Reading a nanobody interface through its mutants

The target is a rhodanese domain-containing protein from Alphaproteobacteria.

Target sequence: MAEMLTLAALAAHPERFHLIDVRDAEDYAAAHVTGAVHIPLADLEARRVDIPPGKTPVTICGKGGGRSAEGAGMLRKHDHPDALWLEGGTTGWLAQNP

Starting nanobody, numbered sequentially along the chain: QVQLVESGGGLVQAGGSLRLSCAASGFTSSIIEMGWYRQAPGKQRELVAAISDKGITAYADFVKGRFTISRGNAKNTVYLQMNSLSVEDTAVYYCATLALPGPGGPLRYYWGQGTQVTVSS

The two are predicted to dock like this:
Amino acid sequence: MAEMLTLAALAAHPERFHLIDVRDAEDYAAAHVTGAVHIPLADLEARRVDIPPGKTPVTICGKGGGRSAEGAGMLRKHDHPDALWLEGGTTGWLAQNP
Amino acid sequence: QVQLVESGGGLVQAGGSLRLSCAASGFTSSIIEMGWYRQAPGKQRELVAAISDKGITAYADFVKGRFTISRGNAKNTVYLQMNSLSVEDTAVYYCATLALPGPGGPLRYYWGQGTQVTVSS
């Protein structure tokens, strides 16, 4: 089971995480967590080579869980056993960090 | 060896209070967050409260001001003060840390074995 990154931990240590927005392109373009790169969930397995070493990968969807937990779980099974998904997703982060 | 030791669980009447403690040891690098999660029978494990090394806290919505997470004076110790407990709070409570395992390693979650909290009506 992929584990959750709290909004508090991300706020305290933004430099330690590589943020990956797994939503559709339209949602990403409309609003996203600052610094998040866009890899839609359908492409994430094939593009896991684009995820740099040295930071903890964090998948982000709209409200957390769902697609982001699925994406983090897939990454954990392959090259990124440390992958997490973001509590509250894009909505949660932007509400706390407008 | 990394170790998380929980204490303070037990049986309490509804409306009562408990204070959980967790001490983490064996980490060679910083713990960036410590927290409490709970799991009731038939349910998924859920966040209760967390506190970062910079004092930023997070609480689950069901806490509704009843619980307070705090850091202790001892290094890598956290407490969960639980007030106004109800039967719905009955669960195994787990301490968790988000920390580096060592130099150059990725951040990982580490978990305690859990402490039972049982609230009787």

Every structure and binding effect described here is a computational prediction rather than a measurement.

The starting nanobody is our first template, the design a mutant is built on and compared with. L98D+L107P replaces two leucines in its CDR3 loop: L98 grazes target L5 and A9, while L107 rests against target F17. This mutant underperforms badly in silico. It cannot be placed reliably on the target, so there are no new contacts to inspect. A charge beside nonpolar residues could be costly, as could a proline constraining the loop, but the two effects cannot be separated.

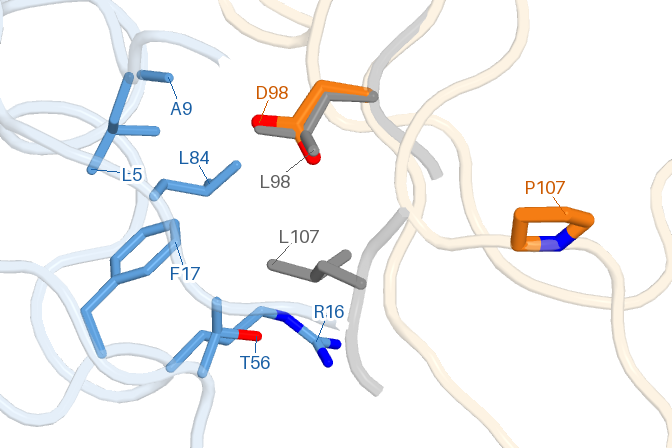
L98D+L107P laid onto the template's pose near target L5, A9 and F17, with old side chains gray, new ones orange and target residues blue. Each close-up shows one of several predicted models, with close polar atoms joined by dashes; the text counts only contacts that most of the models share.

L100P changes a CDR3 leucine that only brushes target R16. It outperforms the template in silico and takes its place. The proline makes no lasting contact with the target, so contacts do not explain the gain. Because its ring restricts the backbone, it may help hold the loop in a useful shape.

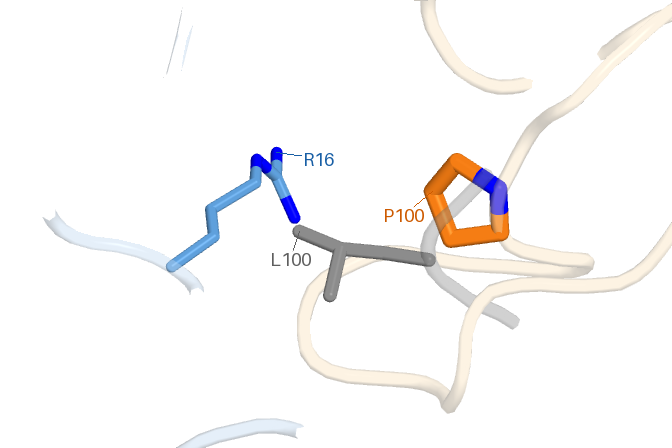
L100P beside target R16.

In CDR2, K54L replaces a lysine that lies against target A12 and hydrogen bonds to its backbone. The mutant underperforms in silico. Leucine still touches A12, but its hydrocarbon side chain cannot donate a hydrogen bond, which probably accounts for the drop.

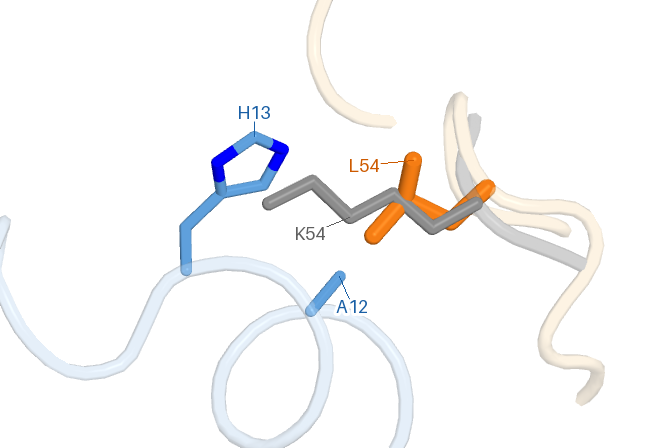
K54L with target A12 and H13.

K54G removes the same lysine's side chain altogether, and underperforms by a wide margin in silico. Glycine keeps neither the hydrogen bond nor steady contact with target A12. Set beside the leucine result, this suggests that lysine contributes through both its carbon chain and its amino tip, though glycine may also loosen the loop.

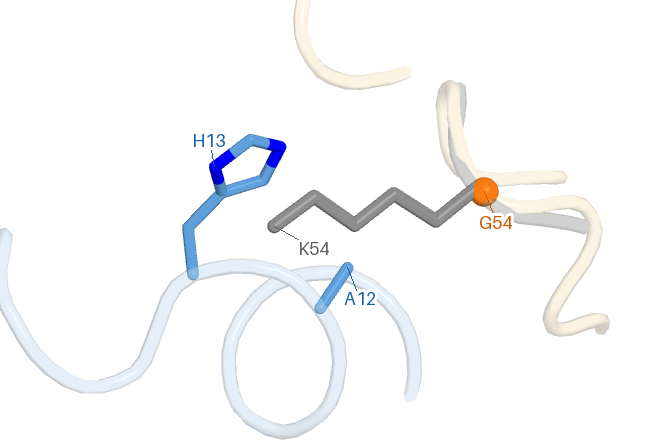
K54G with target A12 and H13.

L107I swaps the CDR3 leucine on target F17 for its isomer. In silico, the result underperforms the template. Isoleucine touches target R16 and F17 and makes a backbone hydrogen bond to target T56, while binder W111 reaches target E3. However, binder E33 loses its hydrogen bond and contact with target A9, and binder I56 loses target A11. Branching closer to the backbone may shift how the whole nanobody sits.

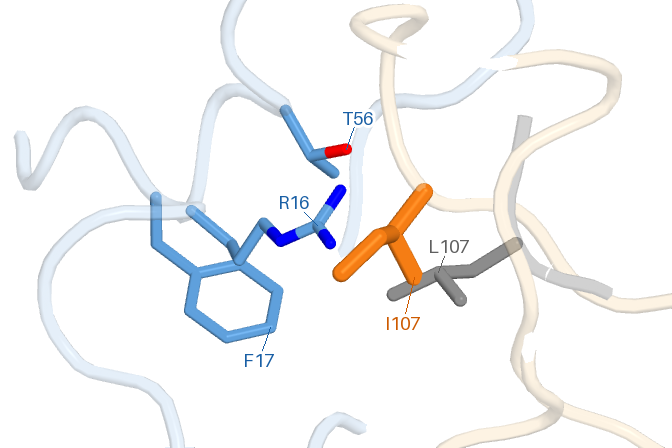
L107I among target R16, F17 and T56.

A58N puts a polar amide in place of a CDR2 alanine that touches target A8. The two designs perform about equally in silico, so the template keeps alanine. Asparagine reaches target L7 as well as A8, but the wider contact brings no evident benefit.

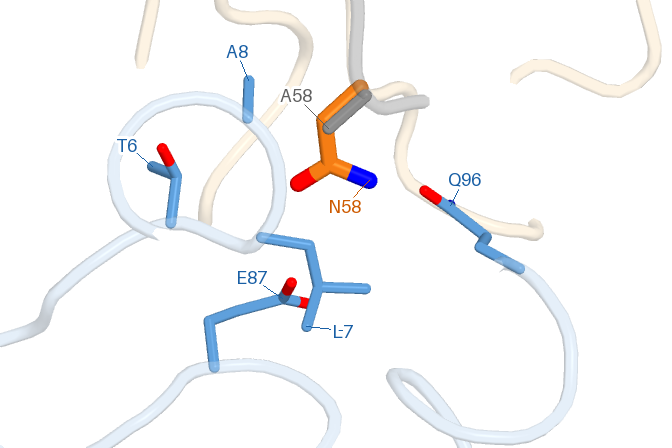
A58N near target T6, L7 and A8.

Y109F removes the hydroxyl from a CDR3 tyrosine that leans on target E3 and hydrogen bonds to the backbone of target M4. This mutant outperforms in silico, and Y109F joins L100P in the template. Phenylalanine gives up the hydrogen bond, stays against E3 and now meets target L84. A nonpolar ring plausibly settles better beside that leucine, and a hydrogen bond does not always repay the cost of taking a hydroxyl out of water.

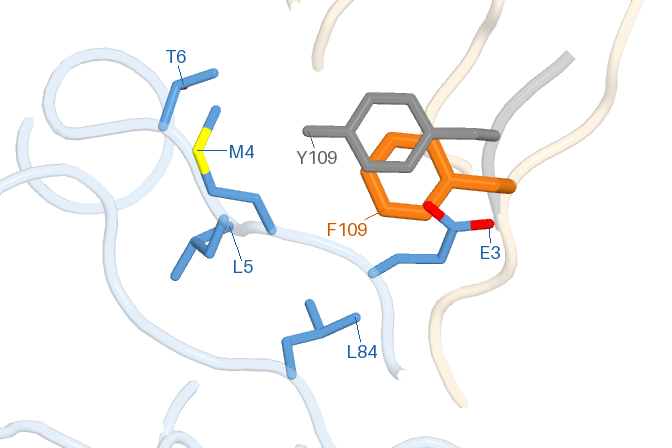
Y109F with target E3, M4 and L84.

I32S+L107Y alters two loops at once. In the current template, I32 in CDR1 contacts target H13 and R16, and L107 contacts target R16 and F17. The pair underperforms severely in silico, and no dependable arrangement of the complex emerges. Serine may take away useful nonpolar surface and tyrosine may crowd its neighbors, but neither mutation can be blamed alone.

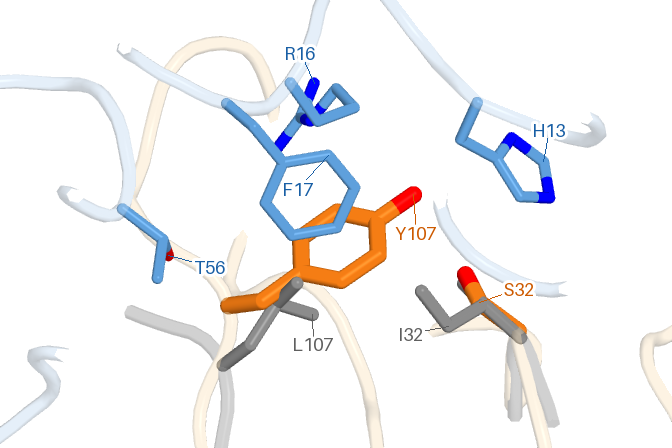
I32S+L107Y with target H13, R16, F17 and T56.

K54I+T57N replaces the lysine bonded to target A12 and a CDR2 threonine that skims target A8. The combination underperforms in silico. Isoleucine touches A12 without the hydrogen bond, and asparagine finds no steady partner. Elsewhere, binder L107 gains a backbone hydrogen bond to target T56, while binder I32 loses target R16. The missing lysine bond is a likely cause given the earlier K54 mutants, although T57N could contribute.

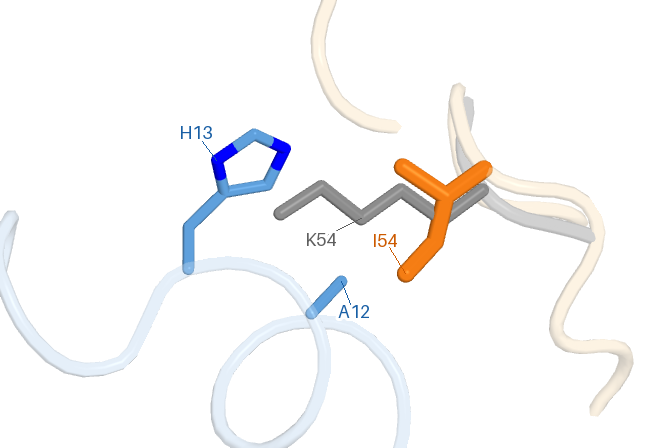
K54I beside target A12 and H13.

L98H introduces a polar ring where the binder's leucine lightly touches target L5 and A9. In silico it underperforms the template. Histidine does hydrogen bond to the backbone of target M4 and sit against L5, and binder A50 and A58 pick up target T6 and A8, respectively. But binder I32 parts from target R16, and binder F109 from target L84. Accommodating the ring may disturb more than its new bond is worth.

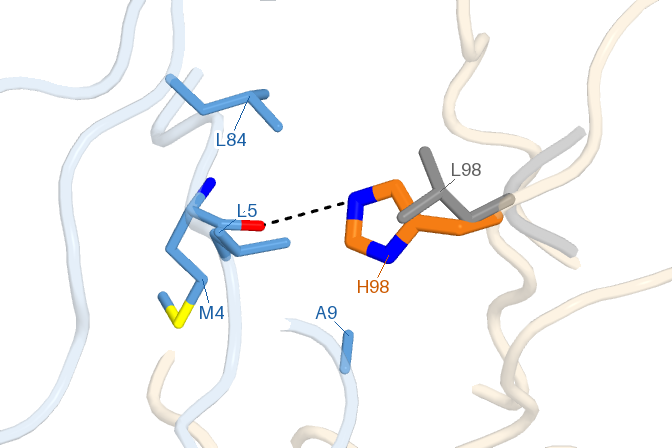
L98H among target M4, L5, A9 and L84.

L98V shortens that same leucine beside target L5 and A9. The mutant runs level with the template in silico and is not carried forward. Valine has no persistent target contact, suggesting that leucine's light touch contributes little.

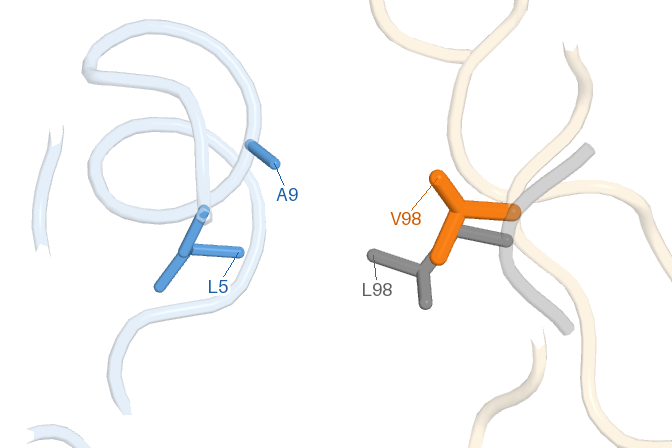
L98V with target L5 and A9.

S52T+I56L changes two CDR2 residues facing a target helix. S52 only just reaches target A8 and A12, while I56 covers target A8, A11 and A12. Together the mutations outperform in silico, and both enter the template. Threonine now sits firmly against A8 and A12, and leucine keeps all three alanines. Binder A58 gains target T6 and binder L107 gains a backbone hydrogen bond to target T56, while binder I32 loses target R16 and binder E33 lets go of target A9. Alanines present a low, nonpolar surface that threonine's extra methyl group may suit, though neither mutation is tested alone.

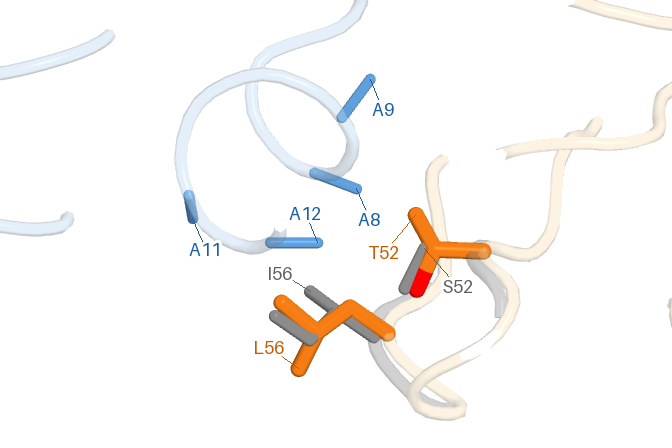
S52T+I56L facing target A8, A9, A11 and A12.

L56T puts a smaller, more polar residue in place of the new leucine spanning target A8, A11 and A12. Performance in silico is about unchanged, and leucine stays. Threonine touches only A8, so covering all three alanines from this position seems dispensable, at least with binder T52 present.

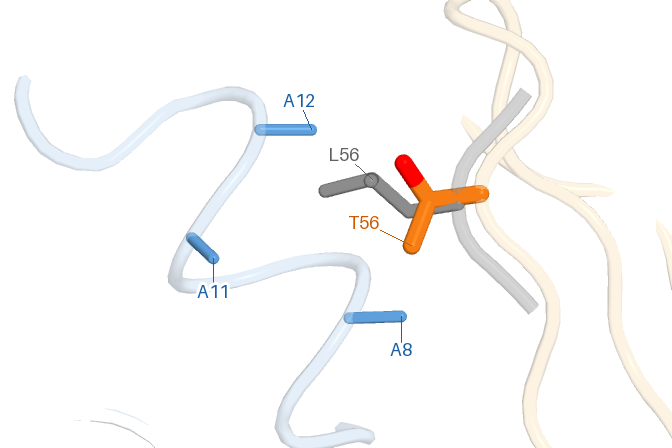
L56T facing target A8, A11 and A12.

R108W exchanges a CDR3 arginine with no stable target contact for a large aromatic residue. It neither outperforms nor underperforms in silico, leaving the template as it is. Tryptophan reaches target P81, but that contact may be too peripheral to matter, or be offset by binder D53 losing its close fit against target H13.

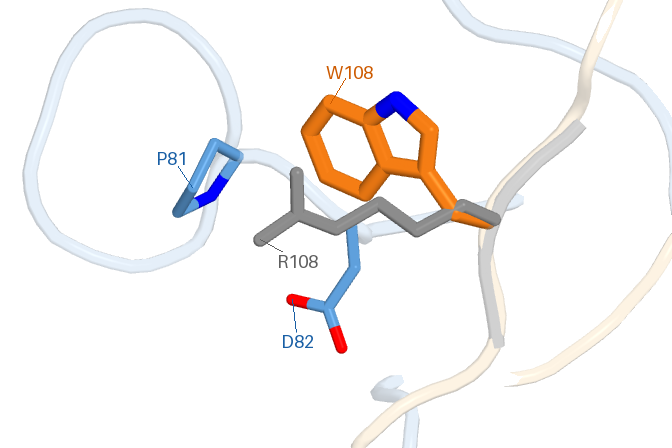
R108W near target P81 and D82.

G104Y adds a ring at a CDR3 glycine that does not engage the target. The mutant roughly matches the template in silico and is not kept. Tyrosine finds no partner either, which probably explains why its bulk is tolerated. Elsewhere, binder P106 gains target T56 and binder D53 fits less closely against target H13.

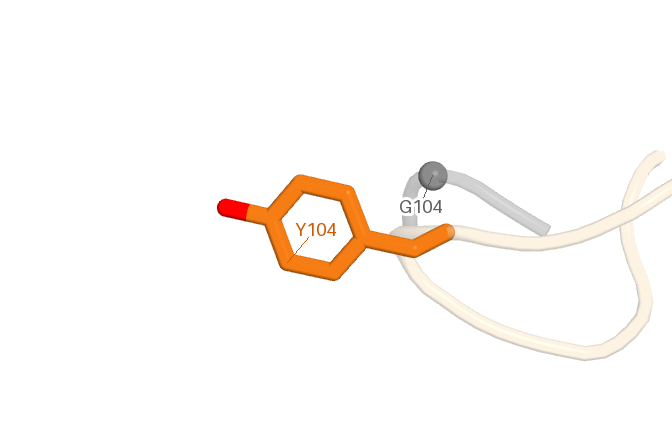
G104Y, with no target residue near enough to draw.

R108K trades the binder's unengaged arginine for another positive residue. The outcome in silico is a near tie, so arginine remains. Lysine also makes no regular contact, consistent with a position that has little role in the interface.

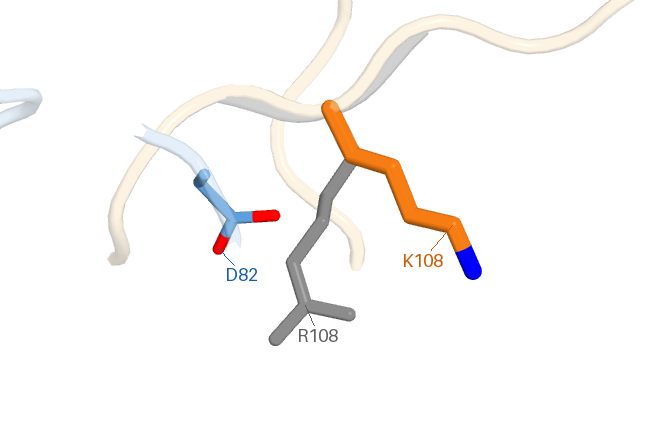
R108K near target D82.

L107W enlarges the binder leucine that now nestles against target R16 and F17 and hydrogen bonds through its backbone to target T56. This mutant underperforms heavily in silico. Tryptophan retains those interactions and adds target H13, and binder W111 gains a hydrogen bond to target E3, so the contacts alone do not explain the result. The large ring may strain a site that fits leucine's shape, in keeping with the poorer showing of every other mutant at this position.

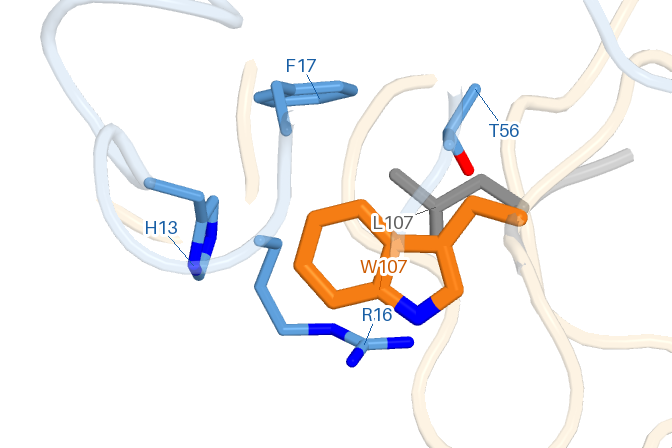
L107W among target H13, R16, F17 and T56.

L98W places tryptophan at the binder leucine that grazes target L5 and A9. It underperforms the template in silico. The ring reaches target L84, and binder F109 gains target A2. However, the salt bridge between binder R45 and target E3 disappears, as does the close fit of binder D53 with target H13 and of binder P106 with target D82. As with histidine, a ring here appears to displace contacts elsewhere.

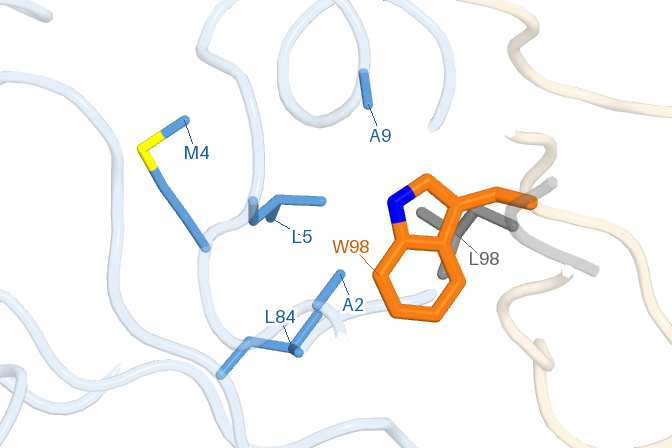
L98W with target A2, M4, L5, A9 and L84.

The best design of the series is L100P+Y109F+S52T+I56L, which far outperforms the starting nanobody in silico and has a confidently predicted interface.

Final sequence: QVQLVESGGGLVQAGGSLRLSCAASGFTSSIIEMGWYRQAPGKQRELVAAITDKGLTAYADFVKGRFTISRGNAKNTVYLQMNSLSVEDTAVYYCATLAPPGPGGPLRFYWGQGTQVTVSS

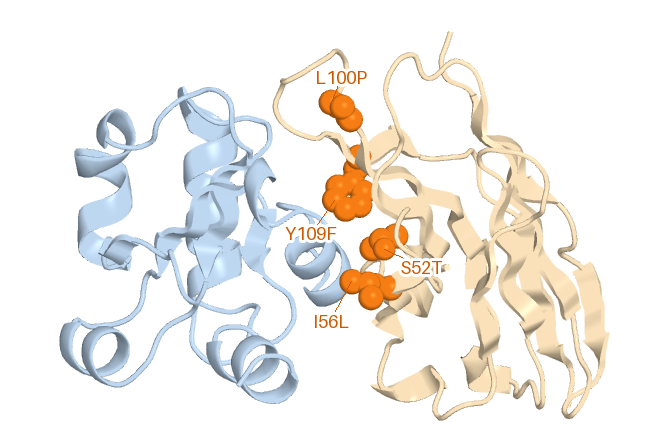
The whole final complex, with the target pale blue, the binder pale orange and side chains that differ from the start as orange spheres.

Against this target, the predictions favor a CDR2 that lays modest nonpolar surface over target A8, A11 and A12. Binder T52 and L56 do this, with threonine about as good at 56. Next to them, lysine is preferred at 54, where it can both touch A12 and hydrogen bond to its backbone. In CDR3, the predictions favor leucine at 107 against target R16 and F17, phenylalanine at 109 against target E3 and L84, and proline at 100, perhaps for loop shape.

Polar links complete the modelled interface, though none is mutated here: binder E33 to target T6, binder D53 to target H13, and binder R45 to target E3. Binder I32 adds nonpolar contact with H13.

For predicted binding, the changes to avoid are replacing K54 or L107 and putting a ring at binder position 98, where leucine or valine is enough. Binder positions 58, 104 and 108 tolerate the mutations tried but gain nothing from them. Overall, the predictions favor side chains that fit the existing interface over larger ones that simply touch more of the target.